Side-chain changes in a nanobody modelled against a DUF2294 family protein

The nanobody covers a patch of its target, a DUF2294 family protein from an Anaerolineales bacterium, formed by the end of a helix, the loop that follows it and nearby residues from both ends of the chain. All structures and binding effects described here are computed, and none has been measured.

Target sequence: MGDELVLADDVLTAVAADVLSAWQRNHGTENGRAHTVVGPEEIVVVIEDAFSRGELALAAQQPDDPLFARYVQQLLQHVCTEQRARLAVATGRPVVSTGVTTDPAAGWAICFFKLGKR

Starting nanobody sequence: QVQLQESGGGLVQAGGSLRLSCAASGGTFSINAMAWFRQAPGKAREFAAGIFWDDGDTDYEDSVKGRFTISRDNAKNTMYLQMNSLKPEDTAVYYCAANVKIYDDDGDLLENSLYWGKGTQVTVSS

Modelled complex:
């Protein structure tokens, strides 16, 4: 039985803001808003309105071509991986795994962080 | 409540060294992790180095690897940052951050929170 993750609201807000800012910097957009969801051993940051008009237009032109989807997922993976150390300090637990998913048509992107025990 | 006190900042010429300290005090707490963040003028506060308190496992931002060494002294609730081969781009306010668990008199967890120090200025002249 592991300890349940208990974090103050200002920590959760800061984590969401940091991930969003890193996402925006890495692909040159000011779009988006983010929030954090906390599970027993998980942290999920959801970015809504995450894609620029250019990215949405590119995705629409190539709906059957996985190249754009792979590019945005690799970019988001890089962004989320860069947040591991900050999250580990914020939660007091190591980040043992990261995952990402994107849905450009729906406009959202998700960073998933699995926390380990200490 | 828990307070973090940084010390050791100052002005140093490029190529020089500084050692920062951050001591945690106040109440009954246990430290899970501590880290140094830094904020250069006009930039966001960014992670520099972190350490887990139980096993001393460390992590470093790429631009400081090999030049900065983070360490801790468990008995003193103090974290250190040895900064060698300093460059002008290392100029920043350095903030101590700590994730701590705070317990009540019955030993029950009251809070698991992230605390920040007020920061210490490091200026590296060319």
């Amino acid at each position: 039985m592991g300890d349940e993750l208990v974090l103050a609201d200002d920590v959760l807000t800061a984590v969401a803001a940091d991930v969003l800012s890193a996402w925006q910097r890495n692909h040159g957009t000011e779009n988006g808003r983010a929030h954090t969801v906390v599970g027993p051993e998980e942290i999920v940051v959801v970015i809504e309105d995450a894609f620029s008009r250019g990215e949405l237009a590119l995705a629409a032109q190539q709906p059957d071509d996985p190249l754009f989807a792979r590019y945005v997922q690799q970019l988001l993976q890089h962004v989320c991986t860069e947040q591991r150390a900050r999250l580990a300090v914020a939660t007091g637990r190591p980040v043992v795994s990261t995952g990402v998913t994107t849905d450009p048509a729906a406009g959202w992107a998700i960073c998933f962080f699995k926390l380990g025990k200490r | 409540q828990v307070q973090l006190q940084e010390s050791g900042g100052g002005l140093v010429q490029a190529g020089g060294s500084l050692r920062l300290s951050c001591a945690a005090s106040g109440g009954t707490f246990s430290i899970n992790a501590m880290a140094w963040f830094r904020q250069a003028p006009g930039k966001a506060r960014e992670f520099a180095a972190g350490i887990f308190w139980d096993d001393g496992d460390t992590d470093y931002e790429d631009s400081v690897k090999g030049r900065f060494t983070i360490s801790r002294d468990n008995a003193k609730n103090t974290m250190y940052l040895q900064m060698n081969s300093l460059k002008p781009e290392d100029t920043a306010v350095y903030y101590c951050a700590a994730n701590v668990k705070i317990y009540d008199d019955d030993g029950d967890l009251l809070e698991n929170s992230l605390y920040w120090g007020k920061g210490t200025q490091v200026t590296v002249s060319s």

Residues are numbered sequentially along each chain, without an antibody numbering scheme. In the starting model, nanobody residues Ala35, Phe37, Arg45 and Phe47 meet the target helix at Ala85, Arg86 and Val89. CDR2 faces target Ala88, Arg93, Pro94 and Arg118, while CDR1 and CDR3 together cover the stretch from Val89 to Gly92. Each design is made from, and compared with, the best one so far, called the baseline.

1. F52W, in CDR2, is predicted to boost binding greatly. The original Phe52 rests against target Ala88, Arg93, Pro94 and Arg118, where the helix gives way to the loop. Trp52 keeps all of these contacts and also reaches Gly92. Glycine leaves its backbone exposed, and proline and the long stem of arginine are good partners for a flat ring, so the larger indole probably covers this surface more completely. The design becomes the baseline.

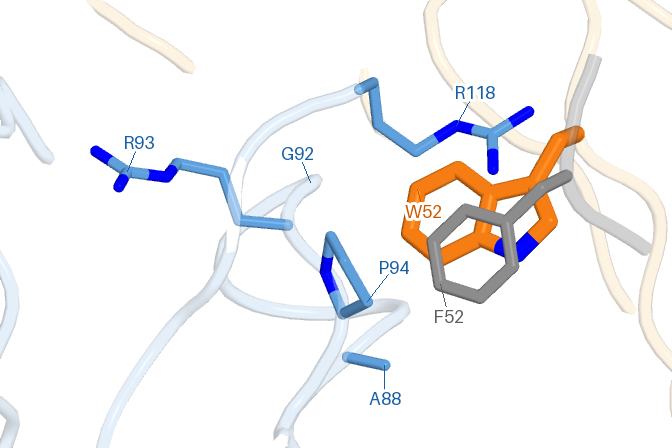
F52W beside target Ala88, Gly92, Arg93, Pro94 and Arg118, with the old side chain in gray, the new one in orange and target residues in blue. Only one of the repeated predictions is pictured each time, with dashes for its possible hydrogen bonds; the discussion ignores those that don't recur across predictions.

2. N112W, in CDR3, is predicted to diminish binding severely. The backbone of Asn112 forms hydrogen bonds with the backbone of target Val6 and Ala8, in the loop near the N terminus. With tryptophan here, the nanobody cannot be placed on the target with confidence. Backbone pairing holds two chains close together, and the indole may be too bulky for the space that remains. Asn112 is retained.

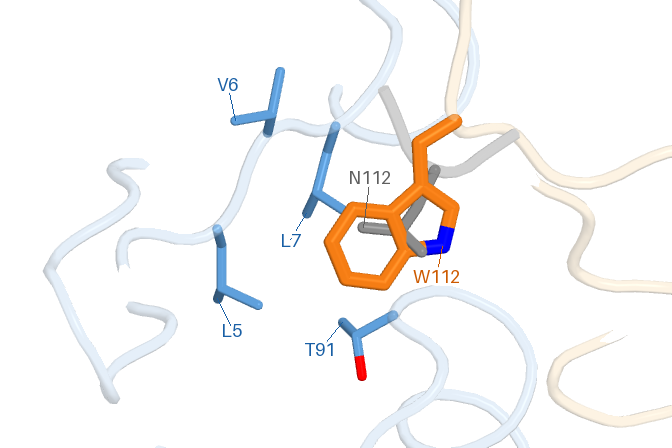
N112W laid onto the baseline pose, with target Leu5, Val6, Leu7 and Thr91.

3. N32D + E111I is predicted to be harmful. In CDR1, Asn32 lies against target Gly92 and forms a hydrogen bond with its backbone, whereas Asp32 only grazes that residue. In CDR3, Ile111 keeps the contacts of Glu111 with target Val6 and Ala8 and adds Leu7. Aspartate lacks the amide group with which asparagine donates hydrogen bonds, so the loss at Gly92 may outweigh the added packing, although the two effects cannot be separated. Neither change is kept.

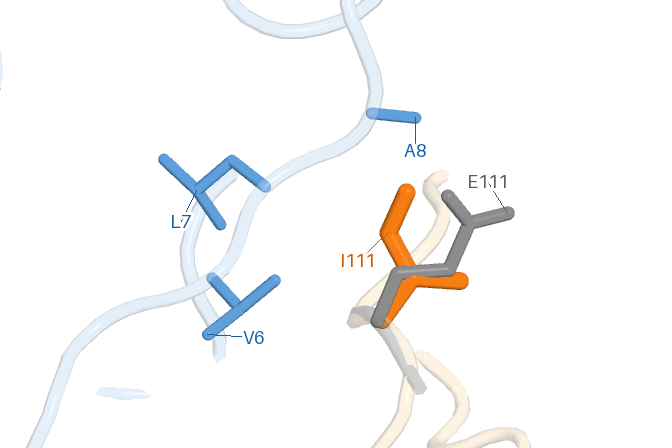
E111I with target Val6, Leu7 and Ala8.

4. For D55S + N99K, the prediction is a steep fall in binding. In the baseline, CDR2 residue Asp55 forms a salt bridge with target Arg118. CDR3 residue Asn99 makes hydrogen bonds to the backbone of target Val89 and Ala90 and sits against Gly92. The variant has no reliable pose. Serine cannot supply the negative charge, and lysine is much longer than the amide it replaces, so either change could be responsible. The baseline stands.

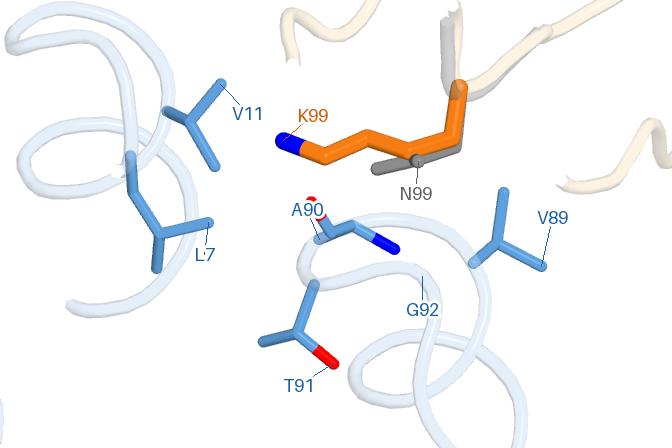
N99K laid onto the baseline pose, with target Leu7, Val11, Val89, Ala90, Thr91 and Gly92.

5. A97V, at the base of CDR3, is predicted to diminish binding. Ala97 makes only glancing contact with target Val89, and Val97 packs against it. Closer hydrophobic contact would normally be welcome, so the contacts alone do not explain the result. The branched side chain might crowd a spot where the helix already fits snugly. Alanine stays.

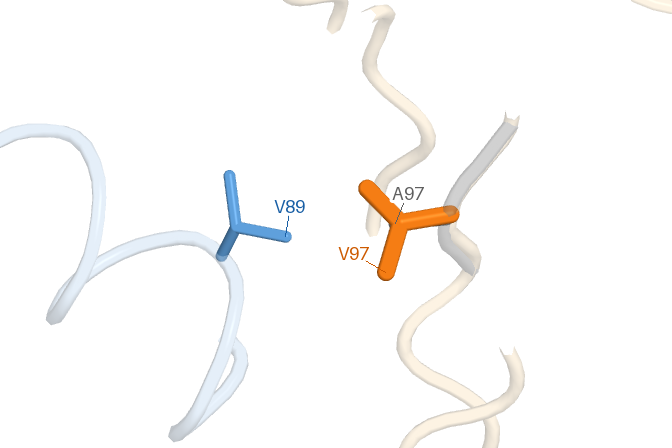
A97V with target Val89.

6. A97L + L114M, both in CDR3, is predicted to be very harmful. In the baseline, Ala97 brushes target Val89, while Leu114 lies against Val89 and Ala90. The modelled position of the variant is too uncertain to assign new contacts. Crowding by Leu97 would agree with the result for valine, but the more flexible methionine at 114 could also contribute. Both changes are dropped.

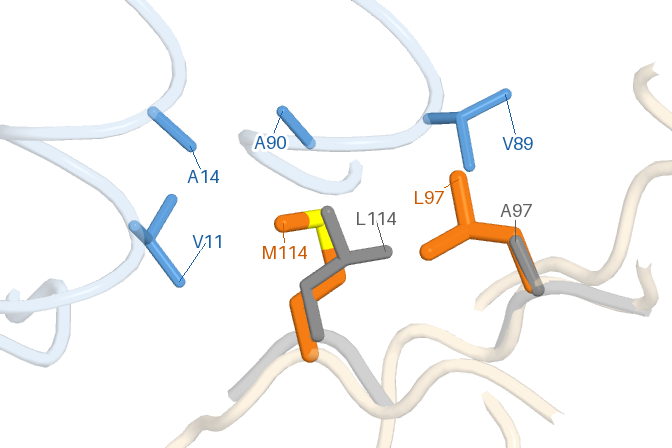
A97L + L114M laid onto the baseline pose, with target Val11, Ala14, Val89 and Ala90.

7. W52Y + E111K is predicted to diminish binding. The nanobody adopts a different pose, in which Tyr52 leaves the site occupied by tryptophan, rests on target Arg84 and Ala85, and forms a hydrogen bond with the backbone of Val95. Lys111 gives up the contacts of glutamate with target Val6 and Ala8 and only skims Arg118. The smaller ring may anchor CDR2 less well, and the charge reversal may be unwelcome on a target patch rich in arginine. Which change moves the nanobody is unresolved, and neither is carried forward.

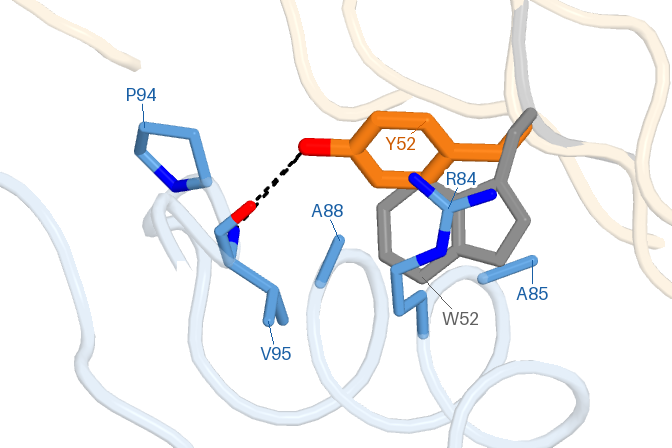
W52Y with the old nanobody laid onto the new pose, showing target Arg84, Ala85, Ala88, Pro94 and Val95.

8. D55Q is predicted to diminish binding sharply. The salt bridge from Asp55 to target Arg118 is no longer possible, and no dependable pose emerges. Glutamine can still form hydrogen bonds, but it is neutral and longer than aspartate. Because this change is made alone, it shows the sensitivity of position 55 directly and suggests that polarity is no substitute for charge. Asp55 remains.

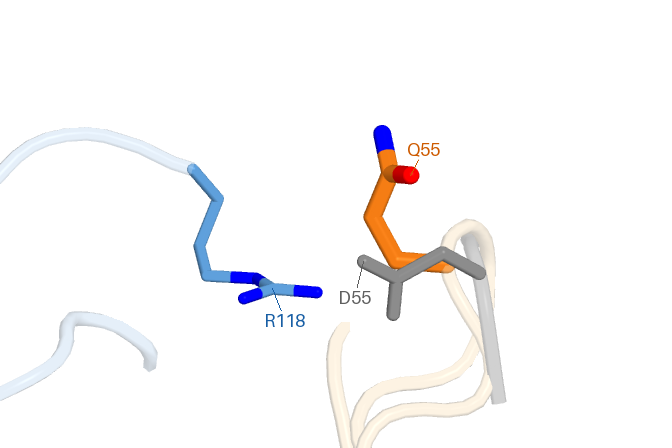
D55Q laid onto the baseline pose, with target Arg118.

9. With D55Y, a large loss of binding is predicted. An aromatic ring can in principle stack on an arginine, yet replacing the Asp55 salt bridge to target Arg118 with tyrosine leaves the complex poorly defined. Serine, glutamine and tyrosine differ widely in size, which makes their shared lack of negative charge the simplest explanation. The baseline is unchanged.

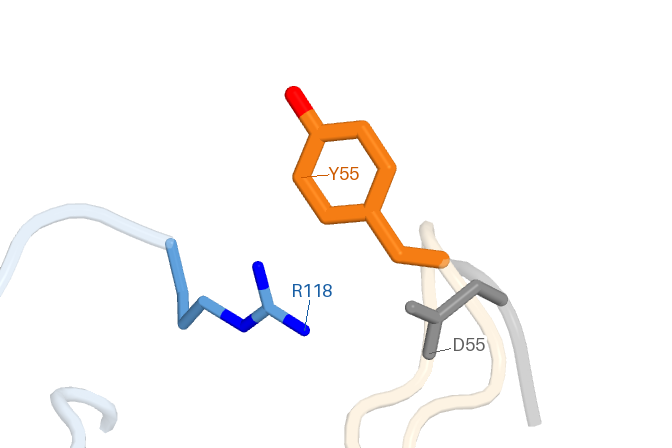
D55Y with target Arg118.

10. A97Y + N112T, both in CDR3, is predicted to be strongly harmful. The baseline has Ala97 just reaching target Val89 and Asn112 paired through its backbone with Val6 and Ala8. The variant does not settle into a trustworthy pose. Tyrosine is larger still than the valine and leucine tried at 97, making crowding a plausible cause, and the effect of Thr112 alone remains unknown. Neither change is adopted.

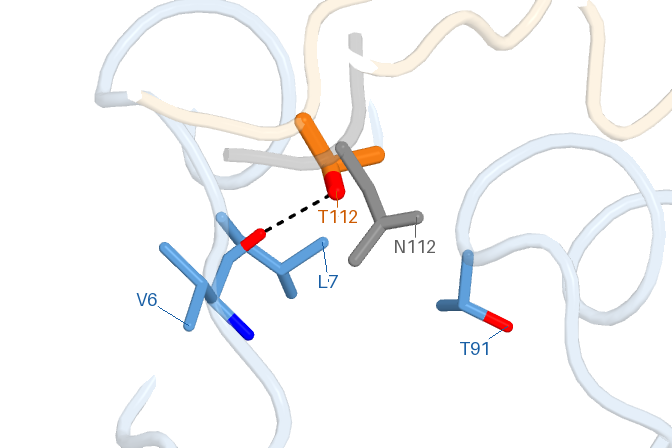
N112T with target Val6, Leu7 and Thr91.

11. E111T is predicted to be harmless, leaving binding about the same. Glu111 rests against target Val6 and Ala8, whereas the shorter Thr111 forms a hydrogen bond with the backbone of Ala8. One modest interaction appears to be exchanged for another, and the negative charge seems dispensable at this position. With no clear gain, the baseline keeps glutamate.

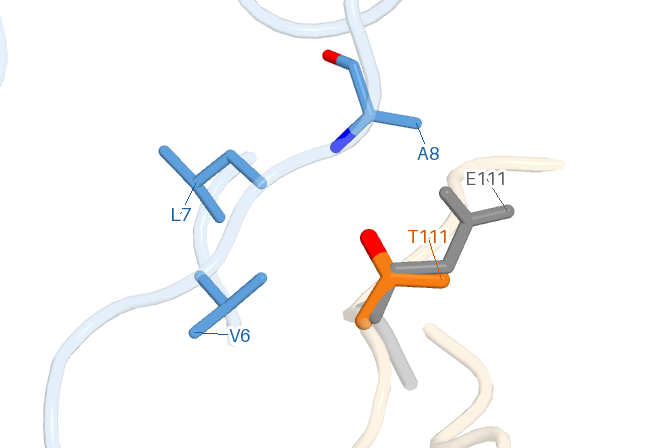
E111T with target Val6, Leu7 and Ala8.

12. N112I is predicted to be helpful. Ile112 preserves the backbone hydrogen bonds that Asn112 makes with target Val6 and Ala8, and its side chain adds packing against Leu7. Isoleucine is hydrophobic and favors the extended backbone typical of such pairing. It is also much more compact than tryptophan, which may be why it fits where the indole apparently does not. This design, carrying F52W + N112I, becomes the baseline.

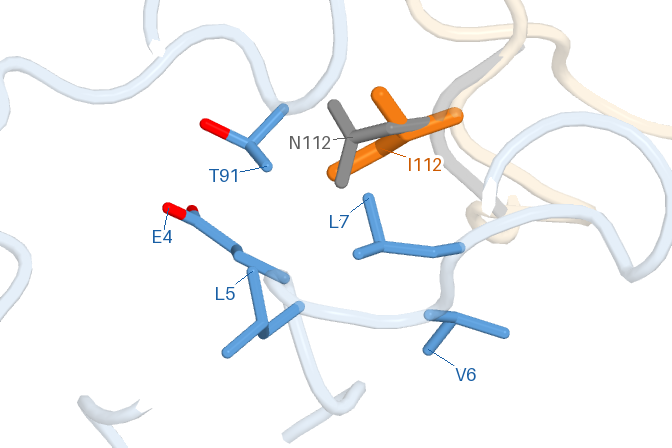
N112I with target Glu4, Leu5, Val6, Leu7 and Thr91.

13. D54S, in CDR2, is predicted to diminish binding markedly. Asp54 forms a salt bridge with target Arg118, while Ser54 has no persistent contact with the target. Asp55 is still present but does not make up for the loss, which suggests that the two carboxylates work together to hold this C-terminal arginine. Asp54 is retained.

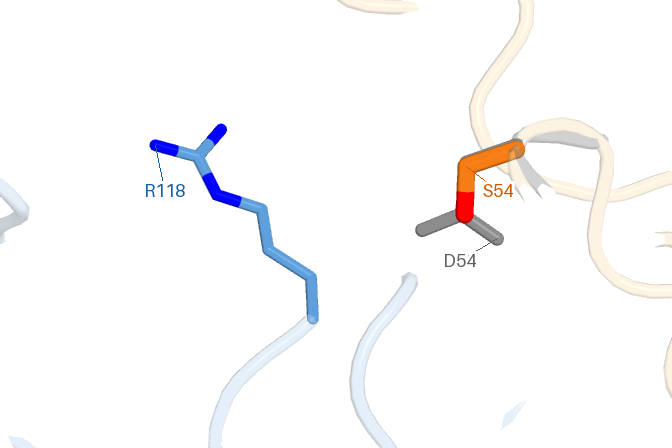
D54S with target Arg118.

14. N99I is predicted to be highly harmful. Asn99 lies against target Gly92 and forms hydrogen bonds with the backbone of Val89 and Ala90, and with isoleucine in its place no convincing pose is found. The last turn of a helix exposes carbonyl groups that a short amide can satisfy but a hydrocarbon side chain cannot. A need for this precise polar fit would also be consistent with the earlier design containing Lys99. The change is discarded.

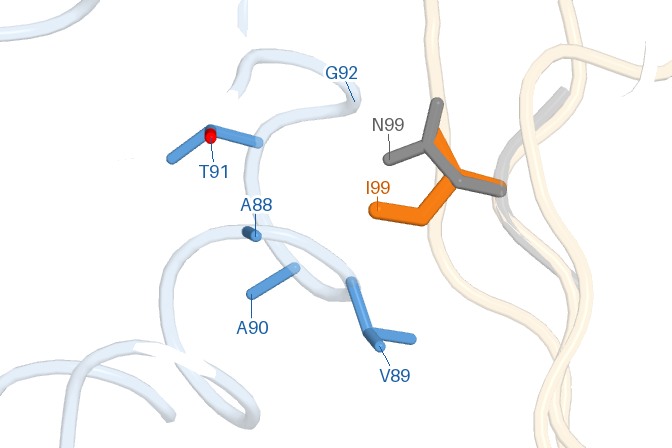
N99I laid onto the baseline pose, with target Ala88, Val89, Ala90, Thr91 and Gly92.

15. K101N + E111V, both in CDR3, is predicted to boost binding. Neither lysine nor asparagine at 101 makes lasting contact with the target. In this baseline Glu111 only brushes target Val6 and Ala8, whereas Val111 packs against Leu7 and Ala8, extending the hydrophobic contact beside Ile112. That packing is a plausible source of the gain, but K101N could act through loop shape or charge, and neither change is tested alone. Isoleucine at 111 also reaches Leu7 in design 3, which fares worse with N32D present, so this contact does not guarantee a gain. Both changes are kept.

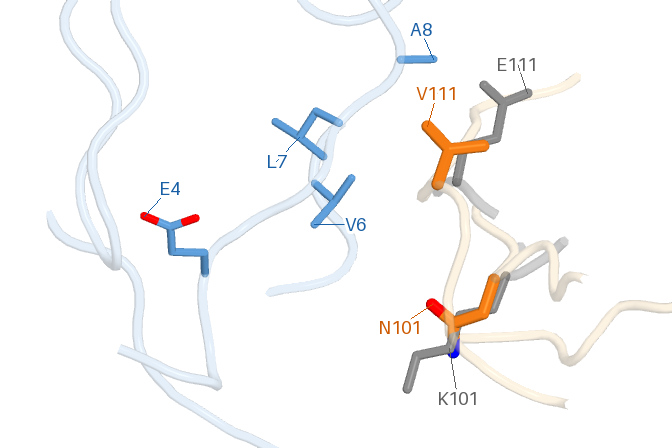
K101N + E111V with target Glu4, Val6, Leu7 and Ala8.

The best design overall is design 15, which carries F52W + K101N + E111V + N112I. Its interface is modelled with confidence, and it is predicted to bind far better than the starting nanobody.

Final nanobody sequence: QVQLQESGGGLVQAGGSLRLSCAASGGTFSINAMAWFRQAPGKAREFAAGIWWDDGDTDYEDSVKGRFTISRDNAKNTMYLQMNSLKPEDTAVYYCAANVNIYDDDGDLLVISLYWGKGTQVTVSS

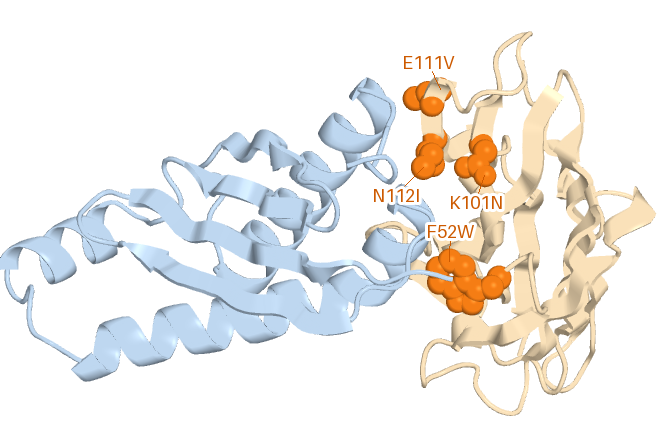
The whole final complex, with the target in pale blue, the nanobody in pale orange and the side chains that differ from the start as orange spheres.

Against this target, the predictions favor a broad aromatic side chain at nanobody position 52, where tryptophan spans target Ala88, Gly92 to Pro94, and Arg118. They favor aspartate at both 54 and 55 to pair with Arg118, and asparagine at 99 to meet the backbone at the end of the helix. Along the target's N-terminal loop, they favor intact backbone pairing with Val6 and Ala8 and moderately sized hydrophobic side chains against Leu7: isoleucine at 112 and, less certainly, valine at 111.

In the final model, nanobody Ala35, Phe37, Phe47 and Leu114 surround target Val89, while Arg45 and Glu46 engage Arg86 through a backbone hydrogen bond and a salt bridge, respectively. None of these is varied alone, so their individual importance is untested. The predictions argue against removing either CDR2 charge, replacing the amide at 99, enlarging Ala97 or placing a bulky ring at 112.